# A nanobody against an HPt domain-containing protein

A tryptophan projects from a helix of the target, an HPt domain-containing protein, amid nonpolar and acidic side chains. Against this site we examine variants of a 122-residue nanobody. All structures and binding effects here are computed, not measured.

Target sequence: MIHETQGLPGVDRIQTRFLDMLKDRQATIANLALGAWEGDTVEDINESLTQARGILHQIAATAGSISFDDLGATARACGLKIDDHLKGPDADLALCPGELVLYMDHFVQSCGALIEQHPQLVRV

Starting nanobody: QVQLQESGGGLVQAGGSLRLSCAASGTGFTVNVMGWYRQAPGKEREFVATINTGGRTKYADSVKGRFTISRDNAKNTVYLQMNSLKPEDTAVYYCAVFVDLRGAPLPLRFYWGQGTQVTVSS

The predicted pose of the binder on its target:
Amino acid sequence: MIHETQGLPGVDRIQTRFLDMLKDRQATIANLALGAWEGDTVEDINESLTQARGILHQIAATAGSISFDDLGATARACGLKIDDHLKGPDADLALCPGELVLYMDHFVQSCGALIEQHPQLVRV
Amino acid sequence: QVQLQESGGGLVQAGGSLRLSCAASGTGFTVNVMGWYRQAPGKEREFVATINTGGRTKYADSVKGRFTISRDNAKNTVYLQMNSLKPEDTAVYYCAVFVDLRGAPLPLRFYWGQGTQVTVSS
């Protein structure tokens, strides 16, 4: 496999800024998933999920325009699952569905994979 | 790497008991929250119980008073004591853990086990 590294960025500065922000957003979403899973009250669980939904919607709105279409689709799917839970009958329960935690974890892993695919863009 | 090994499932009569175990093994991690989820045929995976590092527990209403989650931090092992089992408890039970991976770019990660079958007969 031929690996292209430098001499030509190959990527817009907007992609670099997106990936830099994605590192923080990825970590924030992972912590919000843990908070929802551990949460003791409906209010704490749903606040964690709502914050994660907000981040996911921002990512879904922008990733496709900078050629990160797969990540954008994954963010959209995860955000819709959160919306379904919050609008559904289980939103009054002090528990987070396991499937929802899996969707959030899958998105976090997709962020990591994307960052690894573009090492020339990600600042240390 | 983190690997999860569940055990303790099987066939039991209604009213019986089973004890599930799940050990997290490998190097380069610290276990955070541990828990159990289950999935019955044709249904979504549902929360059963969690336990944090300090021993605080949380249970689904459907299992409160019948199931007890516990952990052994020295062995990175979580247990689920299931008493007064009912046919509706029949499911594949999955161990789940959040771990902190030392040295990884994303230090907090979620792992699932392969599942262990619990079948409760009438």
């Amino acid at each position: 496999m031929i690996h292209e590294t430098q001499g030509l960025p190959g990527v817009d500065r907007i992609q670099t800024r997106f990936l830099d922000m994605l590192k923080d957003r990825q970590a924030t979403i992972a912590n919000l998933a843990l908070g929802a899973w551990e949460g003791d009250t409906v209010e704490d669980i749903n606040e964690s999920l709502t914050q994660a939904r907000g981040i996911l919607h921002q990512i879904a709105a922008t990733a496709g325009s900078i050629s990160f279409d797969d990540l954008g689709a994954t963010a959209r799917a995860c955000g819709l699952k959160i919306d379904d839970h919050l609008k559904g009958p289980d939103a009054d329960l002090a528990l987070c569905p396991g499937e929802l935690v899996l969707y959030m974890d899958h998105f976090v892993q997709s962020c990591g994979a994307l960052i690894e695919q573009h090492p020339q863009l990600v600042r240390v | 790497q983190v690997q999860l090994q569940e055990s303790g499932g099987g066939l039991v009569q209604a009213g019986g008991s089973l004890r599930l175990s799940c050990a997290a093994s490998g190097t380069g991690f610290t276990v955070n929250v541990m828990g159990w989820y289950r999935q019955a045929p044709g249904k979504e995976r549902e929360f059963v119980a969690t336990i944090n590092t300090g021993g605080r527990t949380k249970y689904a209403d459907s299992v409160k008073g019948r199931f007890t989650i516990s952990r052994d931090n020295a062995k990175n092992t979580v247990y689920l004591q299931m008493n007064s089992l009912k046919p509706e408890d029949t499911a594949v039970y999955y161990c789940a853990v959040f771990v902190d991976l030392r040295g990884a770019p994303l230090p907090l990660r979620f792992y699932w086990g392969q599942g262990t079958q619990v079948t409760v007969s009438s």

Numbering runs sequentially along each chain, without an antibody scheme. Residues belong to the nanobody unless identified as the target's.

In the starting model, the tryptophan, target W37, meets V33 of CDR1, framework Y37, T50 of CDR2, and A96, F98 and F110 of CDR3. Further along the site, L106 reaches target Q26 and V108, and R109 hydrogen-bonds to target Q109. Each trial modifies the best design so far, called the parent sequence.

## Trial 1

With F to H at position 110, the variant is predicted to bind worse. F110 lies against target W37, V101 and D105, and its backbone hydrogen-bonds to that aspartate. The variant cannot be placed reliably. Histidine keeps a ring but is smaller and more polar, which probably suits this largely nonpolar patch less well.

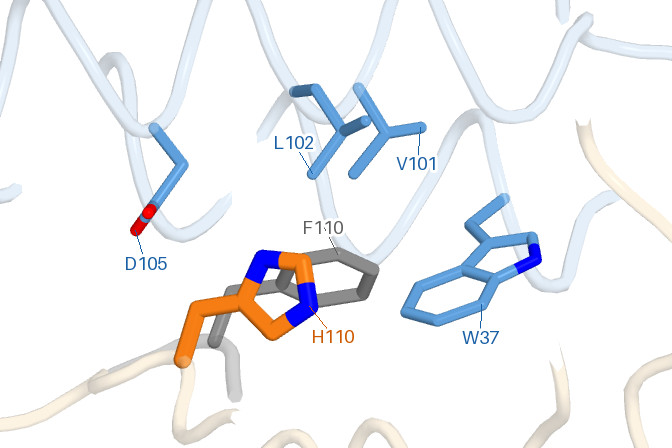
F to H at position 110, with the old side chain gray, the new one orange, and target W37, V101, L102 and D105 blue. These views use one predicted model apiece and draw its polar contacts as dashes; the description keeps to bonds found in a majority of the models.

## Trial 2

The complex with F to L at position 98 is modelled as less tight than that of the parent sequence. F98 covers target A33, L34 and W37, while the leucine variant has no dependable binding geometry. Since leucine is also hydrophobic, the ring's broad, flat surface may be what matters.

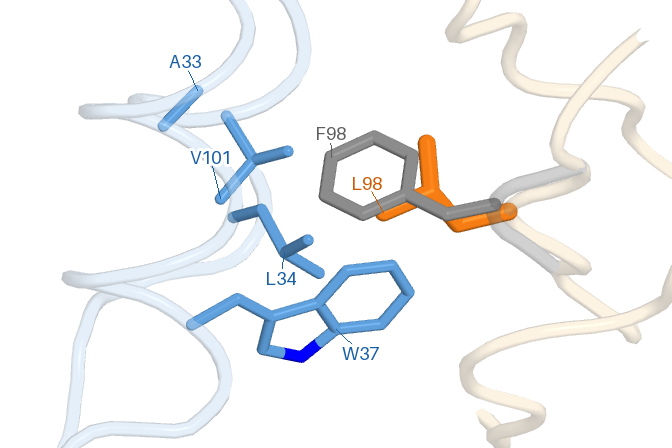
F to L at position 98, beside target A33, L34, W37 and V101.

## Trial 3

Together, V to I at position 33, R to G at 56, V to L at 97 and F to Y at 110 seem to hurt predicted binding. The variant's placement is uncertain. Glycine cannot keep the salt bridge from R56 to target D40, and the other substitutions add bulk near target W37, but their effects cannot be separated.

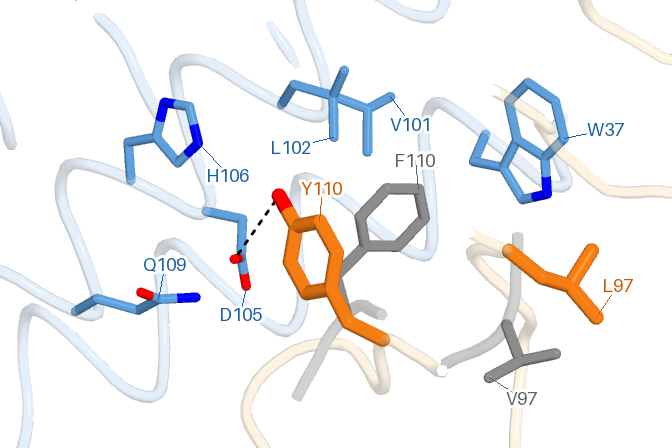
F to Y at position 110 and V to L at 97, near target W37, V101, L102 and D105.

## Trial 4

For G to I at position 35, F to I at 98, L to F at 108 and F to D at 110, the computed binding outlook is negative. No trustworthy complex emerges. Losing both phenylalanines beside target W37 and adding a negative charge near target D105 are plausible causes, though neither is isolated.

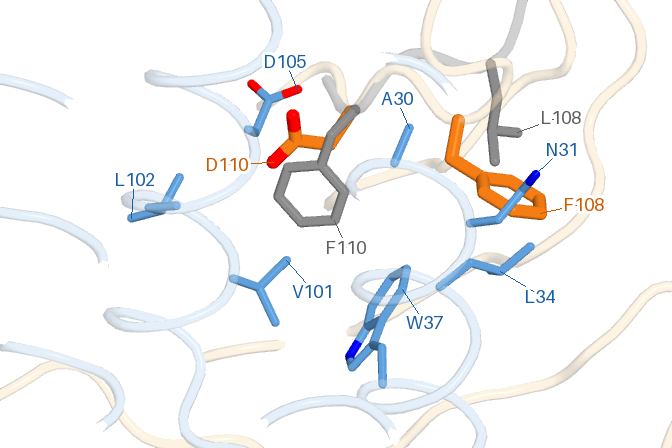
F to D at position 110 and L to F at 108, overlaid on the parent pose near target N31, W37, V101 and D105.

## Trial 5

The variant with F to N at position 110 is expected to bind worse, and its orientation on the target is unresolved. A small polar amide presumably cannot replace the phenyl ring against target W37 and V101, consistent with the histidine result.

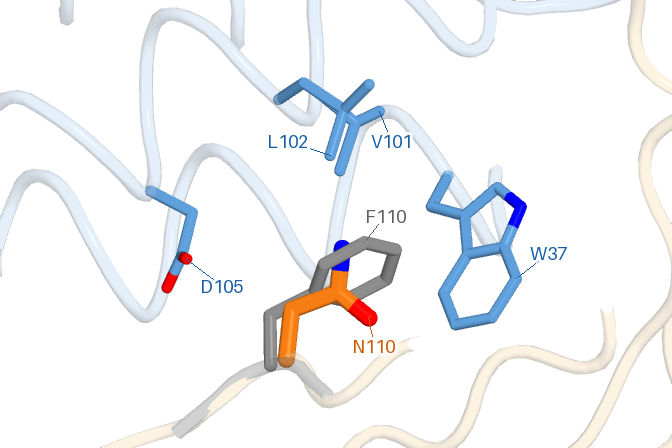
F to N at position 110, overlaid on the parent pose beside target W37, V101, L102 and D105.

## Trial 6

Combining T to I at position 57, F to L at 98, A to T at 104 and L to V at 106 gives a weaker predicted complex, with no reliable pose. T57 and A104 have no lasting target contacts, whereas valine shortens the side chain facing target Q26 and V108. The substitution at 98, already unfavorable alone, could suffice to explain the result.

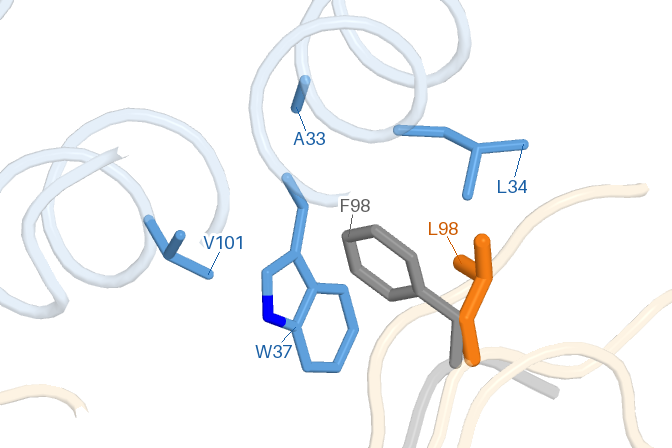
F to L at position 98, with target A33, L34, W37 and V101.

## Trial 7

G to Y at position 35 appears to hurt modelled binding. G35 only grazes target W37, and the variant's contacts cannot be assigned. A tyrosine probably crowds the space that the target's indole ring occupies.

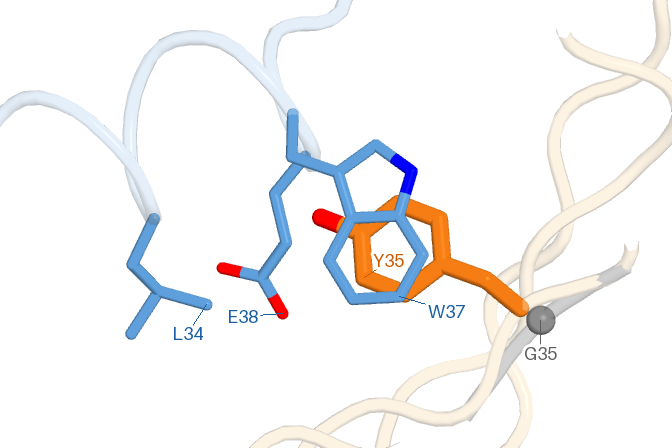
G to Y at position 35, overlaid on the parent pose near target L34, W37 and E38.

## Trial 8

For D to E at position 100, the predicted outlook is positive. Neither residue holds a persistent target contact. Elsewhere, Y37 gains a hydrogen bond to the backbone of target C96, and F47 meets target W37. The longer acid may adjust CDR3, but its own contacts offer no explanation. E100 enters the parent sequence.

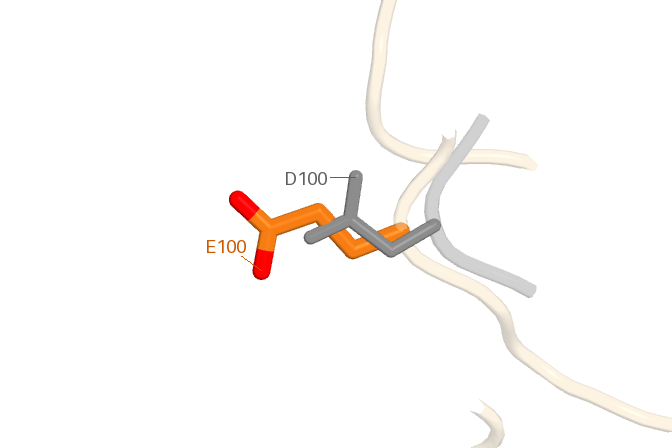
D to E at position 100, with no target residue close enough to draw.

## Trial 9

With N to T at position 32, V to T at 97, R to Q at 109 and F to Y at 110, predicted binding is far worse. N32 and V97 make only glancing contacts, while R109 hydrogen-bonds to target Q109 and F110 rests against target W37. The substitutions at 109 and 110 are thus likelier causes, although no well-defined complex is available to check.

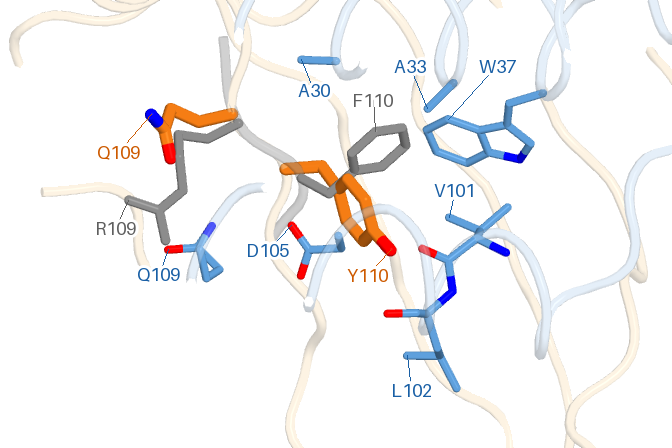
F to Y at position 110 and R to Q at 109, overlaid on the parent pose near target W37, V101, D105 and Q109.

## Trial 10

The complex with V to N at position 33 is computed to be far weaker. V33 fits against target L34, W37 and E38, and the variant finds no convincing fit. Burying an amide without hydrogen-bond partners is costly, which may explain the preference for valine.

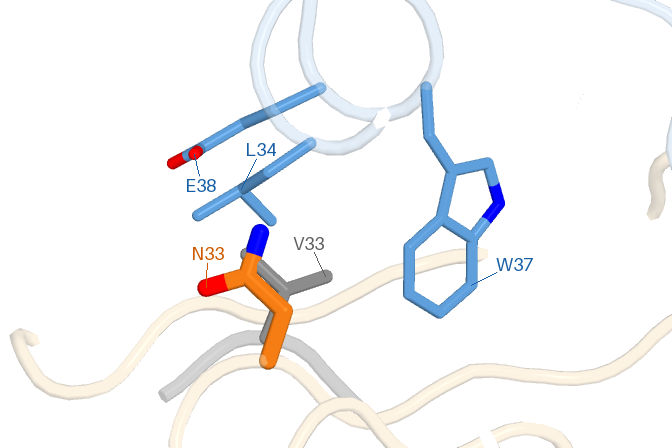
V to N at position 33, beside target L34, W37 and E38.

## Trial 11

L to F at position 106 seems to help predicted binding. In the current parent sequence, leucine touches only target Q26. Phenylalanine keeps that contact and extends to target G112 and I115. Glycine leaves a helix surface open, and the ring plausibly benefits from covering it. F106 is carried forward.

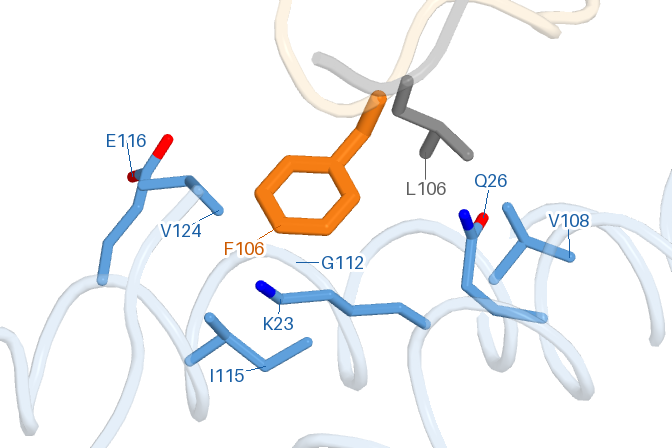
L to F at position 106, near target Q26, V108, G112 and I115.

## Trial 12

For G to I at position 35, T to F at 50, R to S at 109 and F to M at 110, the modelled outlook is strongly negative. The binding mode is undetermined. Bulk at 35 and 50 may crowd target W37, methionine removes a ring beside it, and serine may fall short of target Q109. No single cause is established.

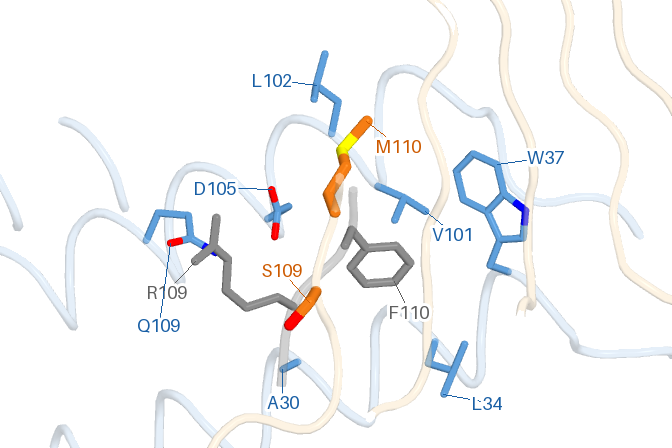
F to M at position 110 and R to S at 109, near target W37, V101, D105 and Q109.

## Trial 13

The variant with F to M at position 106 is predicted to bind worse. Methionine retains target Q26 but trades target G112 and I115 for A27 and V108, while nanobody L108 picks up target N31. Coverage around target G112 may be worth more than these replacements, and a flexible chain may cost more to immobilize. F106 stays.

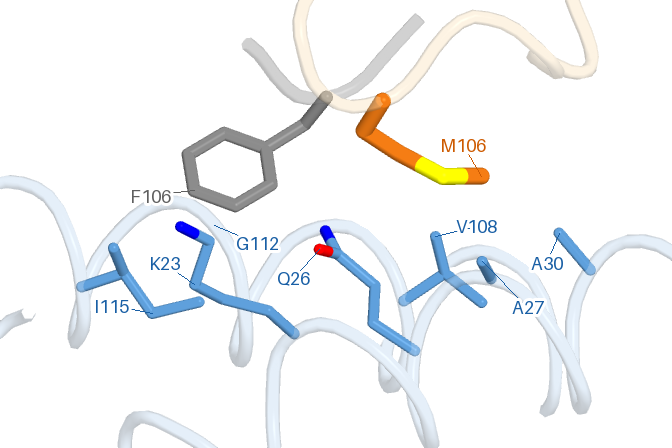
F to M at position 106, near target Q26, A27, V108, G112 and I115.

## Trial 14

With G to A at position 35, the modelled complex is less tight. The new methyl group contacts target W37, but Y37 and T50 lose their packing against it, and K58 loses a hydrogen bond to its backbone. Gains elsewhere, including a hydrogen bond from Y37 to the backbone of target G98, apparently do not compensate.

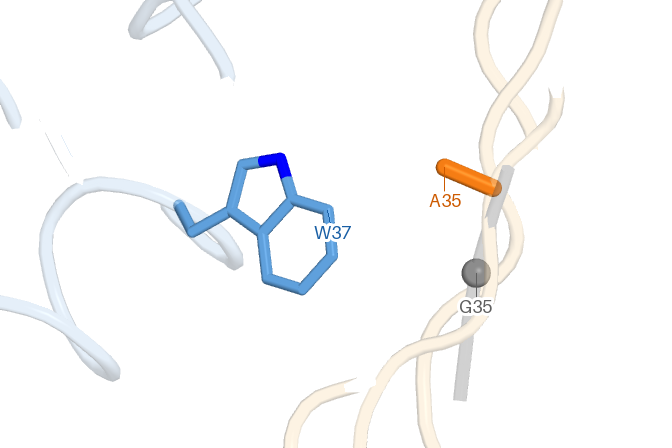
G to A at position 35, beside target W37.

## Trial 15

N to L at position 32 appears to help computed binding. Both side chains merely brush target L34, so the benefit may be indirect. R45 gains a salt bridge with target E99, Y37 hydrogen-bonds to the backbone of target G98, and F98 contacts target A33. L32 joins the parent sequence.

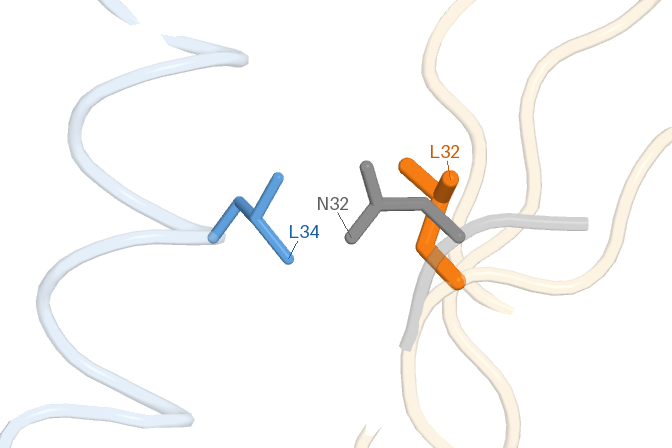
N to L at position 32, beside target L34.

## Trial 16

For R to G at position 109, the predicted outlook is strongly negative. Arginine forms a salt bridge with target D105 and a hydrogen bond to target Q109, and glycine keeps neither. The bridge from R45 to target E99 also disappears. Lost polar pairing, perhaps with a floppier CDR3, is a reasonable explanation.

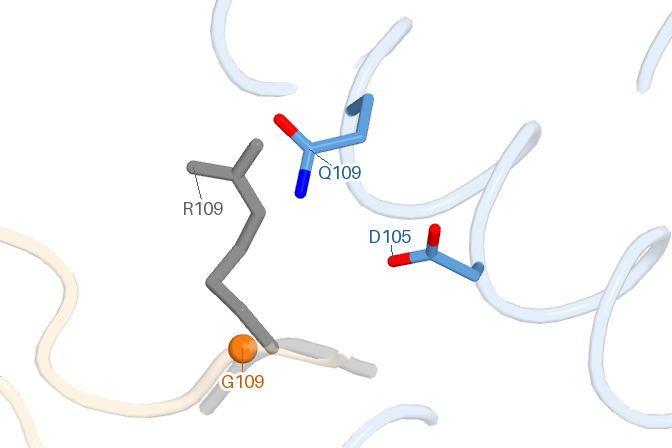
R to G at position 109, beside target D105 and Q109.

## Trial 17

With G to A at position 35, R to P at 56, A to S at 104 and F to I at 106, the variant is predicted to bind better. I106 keeps target Q26 and G112 and exchanges target I115 for V108. A35 meets target W37, again as Y37 loses packing there. P56 gives up the salt bridge to target D40, and position 104 still has no stable contact.

Elsewhere, N52 reaches target E38, the P105 backbone hydrogen-bonds to target Q26, and R109 settles against target D105. Alanine at 35 is unfavorable alone in trial 14, so it may be offset here or behave differently in this setting. All four substitutions are kept, and none can take individual credit.

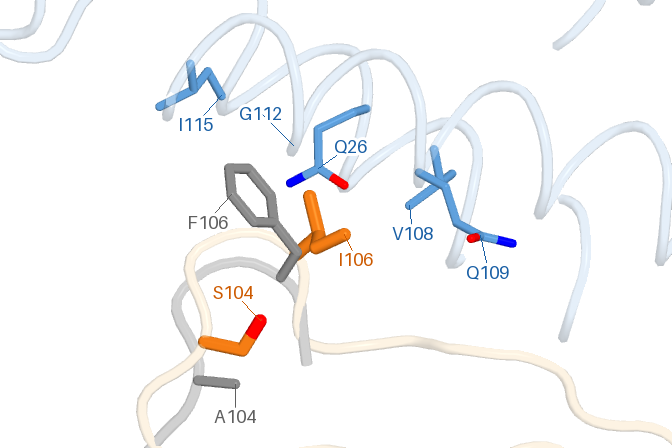
F to I at position 106 and A to S at 104, near target Q26, V108, G112 and I115.

## The best design

Trial 17 gives the best design, predicted to bind far better than the start, with a confidently modelled interface. It differs from the start by carrying L32, A35, P56, E100, S104 and I106.

Final sequence: QVQLQESGGGLVQAGGSLRLSCAASGTGFTVLVMAWYRQAPGKEREFVATINTGGPTKYADSVKGRFTISRDNAKNTVYLQMNSLKPEDTAVYYCAVFVELRGSPIPLRFYWGQGTQVTVSS

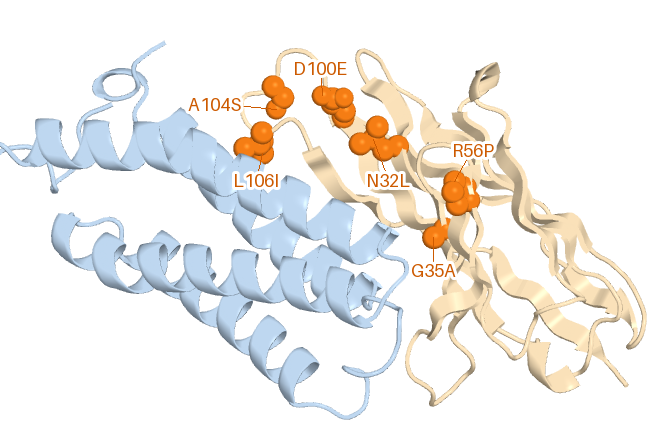
The whole final complex, with the target pale blue, the nanobody pale orange, and side chains that differ from the start as orange spheres.

## What this target wants

The predictions favor a nonpolar enclosure for target W37, with valine at 33 and phenylalanines at 98 and 110, while framework Y37 supplies a hydrogen bond. Beside it, they favor arginine at 109 facing target D105 and Q109, and a hydrophobic residue at 106 that reaches target G112: phenylalanine or, in the final combination, isoleucine. L32 and E100 are also preferred, probably for indirect reasons.

They disfavor polar replacements at 33 and 110, leucine at 98, methionine at 106 and removal of the arginine at 109. Position 35 is best kept small, with alanine succeeding only alongside other substitutions. Salt bridges appear unequal in value: the final design does without the one to target D40 but retains the one to target D105.